User: The target is 6,7-dimethyl-8-ribityllumazine synthase from the Bacteroidota/Chlorobiota group.

Target sequence: MSFDSPFNSNLNNIDFSVYKVGIVRSLWNANITDILLSSCINQLKSNGIKSSNLITKNVPGSMELVHATNILLSNDDVDGVITLGCIIKGETDHDKYIATAVANGLVSVSLKYNKPVIFGVLTTNTMSQALDRCGGKHGNKGAESADTLLSILDFS

Starting minibinder: NKYRATLEVYLQFMAAFDKRKQEVIEANGGEITPEDLIAVSKEIIDLFNKIYQAEEIDFDFFER

The predicted pose of the binder on its target:
Amino acid sequence: MSFDSPFNSNLNNIDFSVYKVGIVRSLWNANITDILLSSCINQLKSNGIKSSNLITKNVPGSMELVHATNILLSNDDVDGVITLGCIIKGETDHDKYIATAVANGLVSVSLKYNKPVIFGVLTTNTMSQALDRCGGKHGNKGAESADTLLSILDFS
Amino acid sequence: NKYRATLEVYLQFMAAFDKRKQEVIEANGGEITPEDLIAVSKEIIDLFNKIYQAEEIDFDFFER
């Protein structure tokens, strides 16, 4: 989802330099998640998040996003977390169950710490579809995830 | 016209992506942009589609 609202960063005169942001990125399908991470960081920085206030963690797969988010919220006192991943659907519903479990786990962690956790995980049927969501013809999930977090931080 | 990839093919794909990414980083003086990463990903996808004579490679693996 792309946010072209008046709540986009900088337009609301919010000083984002005061916020500490965690990013947890899955290494599974790294050819996609590298793009998501780079786009997310660029978008955060272009809106005033300081590099010194970004904490990035890599995890092996999407299931590990939940635990790493919990660690960042408990140990590093971040104001919010963006999770980035890419799940390509297989022949069975196994990947759908993983995506649902991760989403539910991230909601639980977000409520536990009363801080935003953004679900920036692509769930597509093909690698080519995932690539199209990374700044191709169908948007940029990494940058959109950054915009979502900034909008929530601005809201609060 | 899909090619169902094995785990070995997936690992070869990721190794090729990593190698090409590093070459682009070195050519750019140590930096890489999201646009560069998109181009590298497209290049490796196209390469593997050509090797396996497919319009799409199906990486039908469970998450690790």

Nothing here is measured in a lab: the structures are predicted, and each effect is judged by a computed score.

The first candidate is L37F. What does it do?

Advisor: L37, in the binder's second helix, rests against target D34 and I35. Phenylalanine is predicted to impair binding severely. No reliable placement of the binder emerges, perhaps because the rigid ring cannot fit where leucine meets the target helix. The starting design remains the parent, the best design so far.

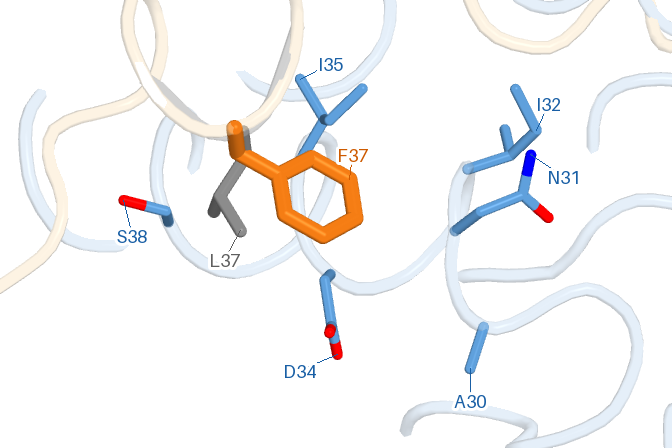
L37F laid onto the parent's pose near target D34 and I35, with the old side chain gray, the new one orange and target residues blue. Only one of the repeated predictions is pictured each time, with dashes for its possible hydrogen bonds; the text goes by what most predictions agree on, which may be fewer bonds.

User: What about I45K?

Advisor: Binder I45, further along that helix, contacts target M127. This candidate comes out far behind in the prediction, and its position on the target is uncertain. A charged lysine is probably a poor partner for the nonpolar methionine.

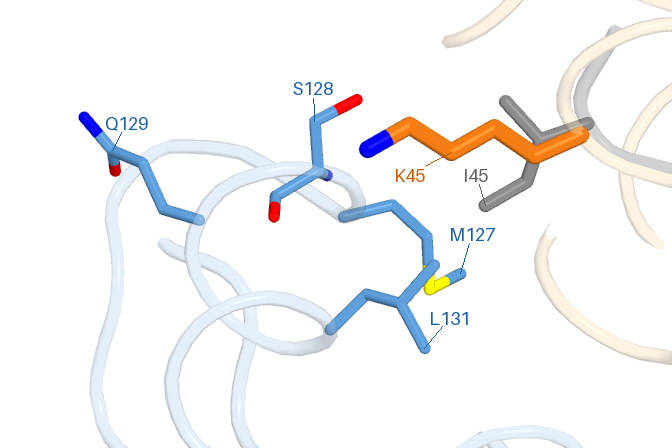
I45K overlaid on the parent's pose, near target M127 and L131.

User: How does R64W fare?

Advisor: R64, the binder's last residue, lies against target W28. Predicted binding is essentially unchanged, so the parent stays. The new tryptophan finds no lasting contact, which suggests that this terminal position contributes little.

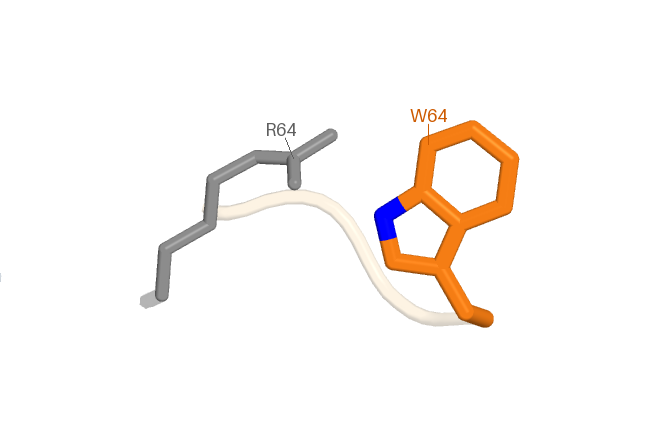
R64W with the parent laid onto the new pose and no target residue close enough to draw.

User: And Y10F?

Advisor: Y10, in the binder's first helix, touches target W28 and hydrogen bonds to the backbone of N29. The candidate is a much poorer predicted binder, with no dependable pose. Phenylalanine keeps the ring and lacks only the hydroxyl, so that hydrogen bond is probably an important anchor on this target loop.

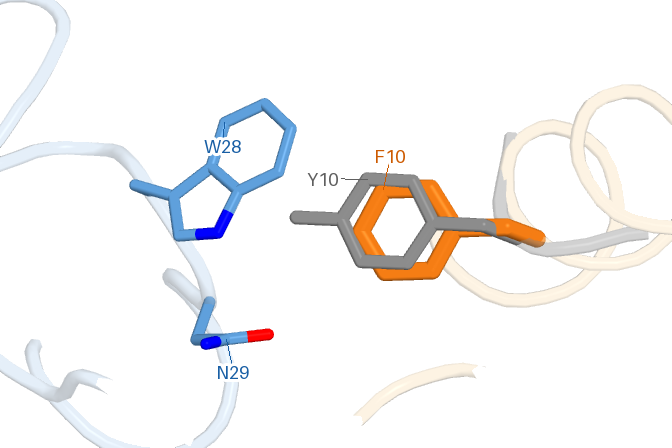
Y10F beside target W28 and N29.

User: What happens with E56G?

Advisor: E56, in a binder loop, hydrogen bonds to target S128. The candidate is about level with the parent by the score and is not kept. Glycine makes no stable contact, and the binder shifts: its K2 replaces R4 in a salt bridge with target E91, while its M14 and F17 lose touch with target N29 and A30, respectively. The rearrangement may compensate for the missing bond.

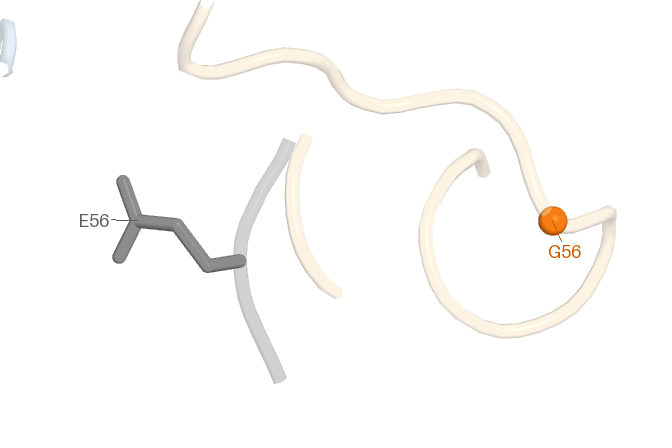
E56G with the parent laid onto the new pose and no target residue within drawing range.

User: What does F17L+I45H do?

Advisor: Binder F17, in the first helix, covers target A30, N31 and D34, while binder I45 meets target M127. Predicted binding is sharply reduced, and the complex cannot be modelled with confidence. Leucine offers less surface than the ring, and histidine brings polarity to a nonpolar contact. Either or both could be responsible.

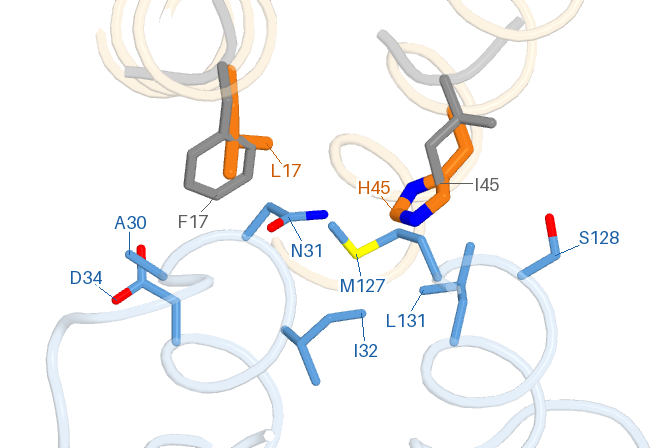
F17L+I45H laid onto the parent's pose, near target A30, N31, D34 and M127.

User: And K21G+F62H?

Advisor: Binder K21 forms a salt bridge with target D34, and F62, in the binder's tail, leans on target H94. The pair is far inferior by the score and yields no trustworthy pose. Glycine removes the charge pairing and may loosen the first helix, but its effect cannot be separated from that of histidine.

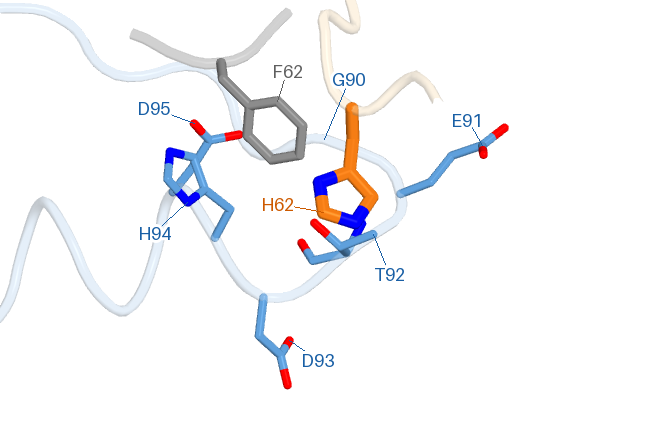
F62H overlaid on the parent's pose, near target H94 and D95.

User: What about F17Y?

Advisor: The binder's F17 ring sits against target A30, N31 and D34. Tyrosine is predicted to improve binding, and this candidate becomes the parent. The ring keeps those contacts and adds a hydrogen bond to D34, the likely source of the gain, since a carboxylate readily accepts a bond from a hydroxyl. Elsewhere, binder M14 leaves target N29, and binder D60 trades its bond to the target's E91 backbone for contact with K89.

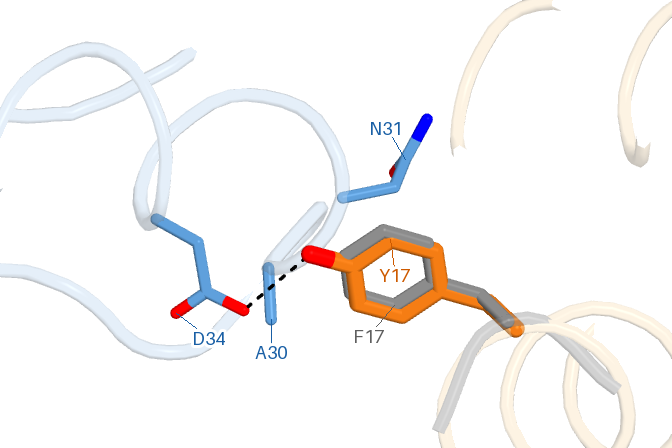
F17Y beside target A30, N31 and D34.

User: How does D18Q compare?

Advisor: D18, in the binder's first helix, has no consistent target partner. The prediction shows no real difference, so the parent is retained. Glutamine only grazes target A30, and the contacts of binder M14 and D60 reshuffle. The position seems too peripheral for this change to matter.

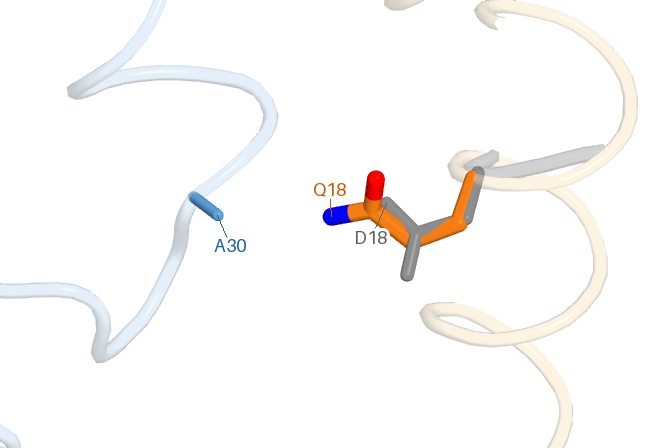
D18Q near target A30.

User: What happens with F13V+I45K?

Advisor: Binder F13, in the first helix, contacts target N31, and binder I45 contacts target M127. Together the substitutions are predicted to impair binding greatly, leaving the binding mode unresolved. I45K was already very damaging alone in the earlier parent, so this says little about valine at position 13.

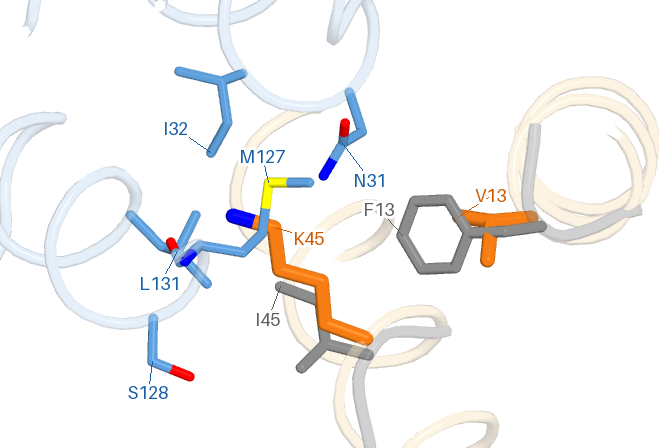
F13V+I45K laid onto the parent's pose, near target N31, I32 and M127.

User: And K42T?

Advisor: K42, in the binder's second helix, lies along target L131. Predicted binding holds about steady, and the substitution is not carried forward. The shorter threonine hardly reaches L131, suggesting that neither lysine's length nor its charge is essential here.

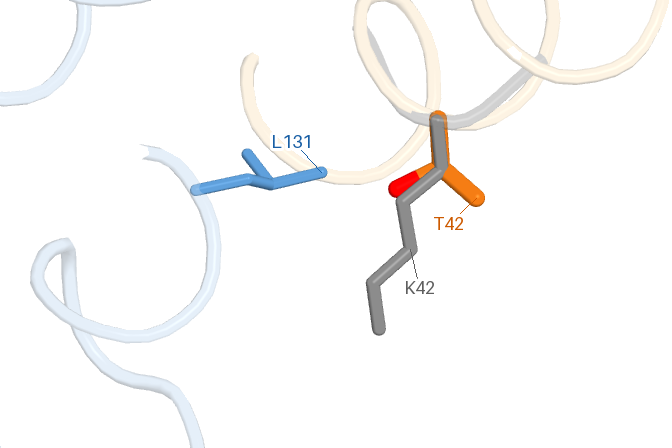
K42T next to target L131.

User: What does M14Q do?

Advisor: In this parent, M14 on the binder's first helix touches target A30. Glutamine comes out ahead in the prediction and joins F17Y in the new parent. It hydrogen bonds to both the backbone and the side chain of target N31, and binder D60 regains its bond to the target's E91 backbone. An amide can both donate and accept hydrogen bonds, so it probably suits this polar spot better than methionine.

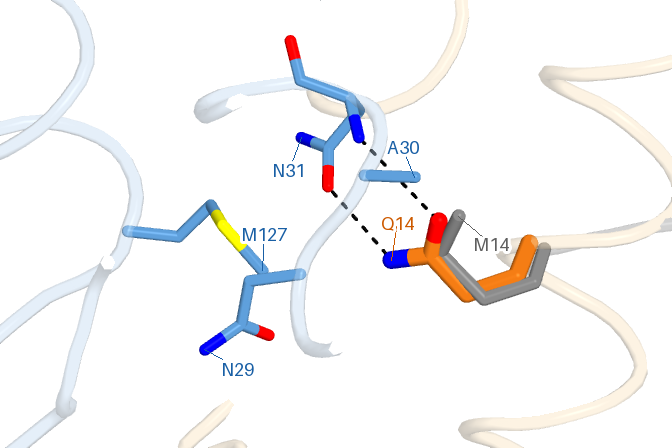
M14Q among target N29, A30, N31 and M127.

User: How about D60N?

Advisor: D60, in the binder's tail, rests on target G90 and hydrogen bonds to the backbone of E91. The result is roughly a tie by the score, so aspartate stays. Asparagine contacts target K89 and G90 but lacks the backbone bond. Removing a negative charge near the target's acidic E91 and D95 may offset that loss.

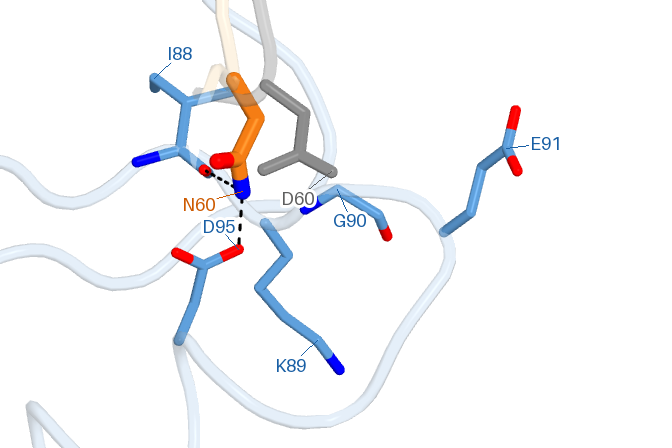
D60N beside target K89, G90, E91 and D95.

User: And S41I?

Advisor: S41, in the binder's second helix, nestles against target N31 and hydrogen bonds to its backbone and side chain. This candidate is a far poorer predicted binder. Isoleucine touches target N31, I35 and L131 but cannot make those bonds. Binder Y10 gains a bond to target N29, yet binder F13, Y17 and I45 lose their respective contacts with target N31, A30 and M127. The bulkier side chain plausibly wedges the surfaces apart.

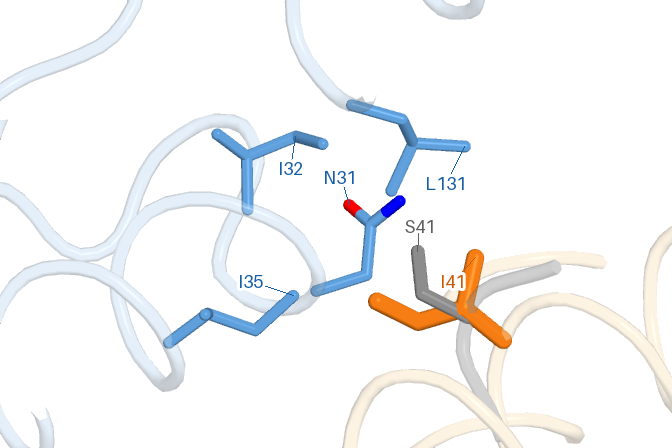
S41I among target N31, I32, I35 and L131.

User: What about P34A+F62G?

Advisor: P34, early in the binder's second helix, meets target S38, and binder F62 meets target H94. The pair is superior by the score, and both substitutions enter the parent. Alanine only brushes target I35, S38 and S39, glycine has marginal contact with target D95 and I98, and binder D60 loses its bond to the target's E91 backbone. These contacts do not explain the gain, and neither substitution can be credited alone.

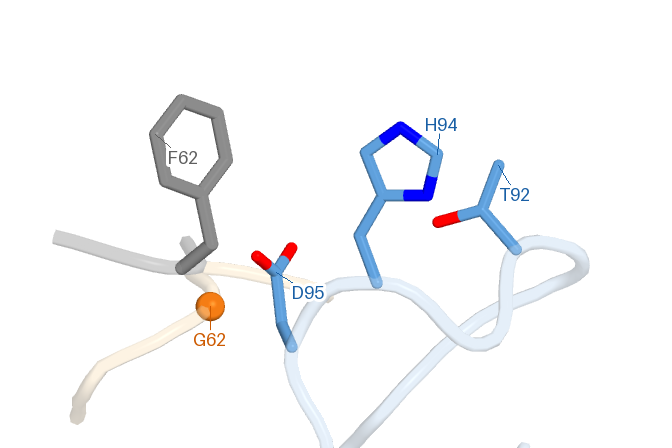
F62G near target T92, H94 and D95.

User: How does E56D fare?

Advisor: Binder E56 now lies against target T126 and hydrogen bonds to the backbone and side chain of S128. With aspartate, predicted binding is reduced, so the parent stands. It still touches T126 and bonds to T126 and S128, but misses the S128 backbone, while binder Q14 loses its bond to the target's N31 backbone. The shorter side chain may pull the binder out of position to reach its partners.

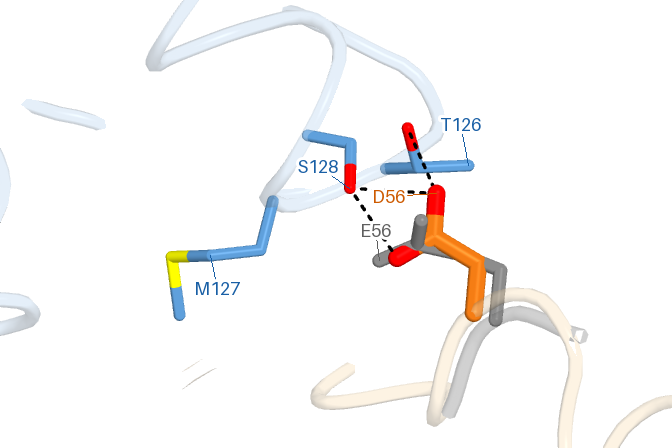
E56D beside target T126, M127 and S128.

User: And E56L?

Advisor: This replaces the same glutamate, with its contacts to target T126 and S128. Leucine falls far behind in the prediction. It scarcely reaches target T126 and M127. Binder R4 gains contact with target E91, but binder Q14 loses its bond to the target's N31 backbone, and binder D60 loses its contact with target K89 and its bond to the G90 backbone. A nonpolar side chain probably fits this polar site badly. Glycine was tolerated, but in an earlier parent, and its lack of bulk may have allowed the shift in pose.

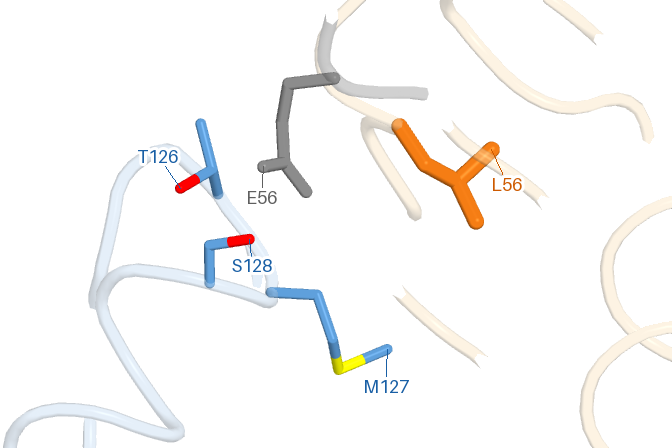
E56L beside target T126, M127 and S128.

User: Which design is best overall, and what does this target want from a binder?

Advisor: The best carries M14Q+F17Y+P34A+F62G. It is a far better predicted binder than the starting design, with a confidently modelled interface.

Its sequence is: NKYRATLEVYLQFQAAYDKRKQEVIEANGGEITAEDLIAVSKEIIDLFNKIYQAEEIDFDFGER

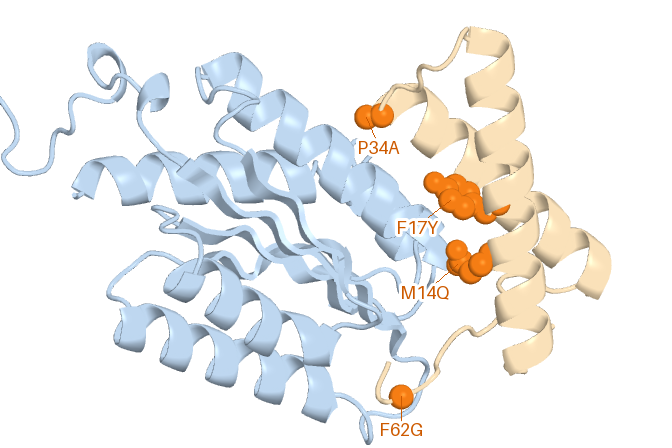
The whole final complex, with the target pale blue, the binder pale orange and side chains that differ from the start as orange spheres.

The predictions favor hydrogen bonding around target N29, N31 and D34. On the binder, that means tyrosine at 10 for the N29 backbone, glutamine at 14 and a small serine at 41 for N31, and tyrosine at 17 for D34. Binder K21 also pairs with D34, though it is never varied alone.

Beside this polar patch, they favor aliphatic side chains, with binder L37 against target I35 and binder I45 against target M127 and L131. In the final design, glutamate at binder position 56 suits target S128 better than aspartate or leucine. Binder positions 18, 42, 60 and 64 tolerate the substitutions tried, and small residues at 34 and 62 are favored as a pair.

The predictions argue against dropping the binder's Y10 hydroxyl, adding bulk at 37 or 41, placing lysine at 45, or putting a bulky nonpolar side chain at 56.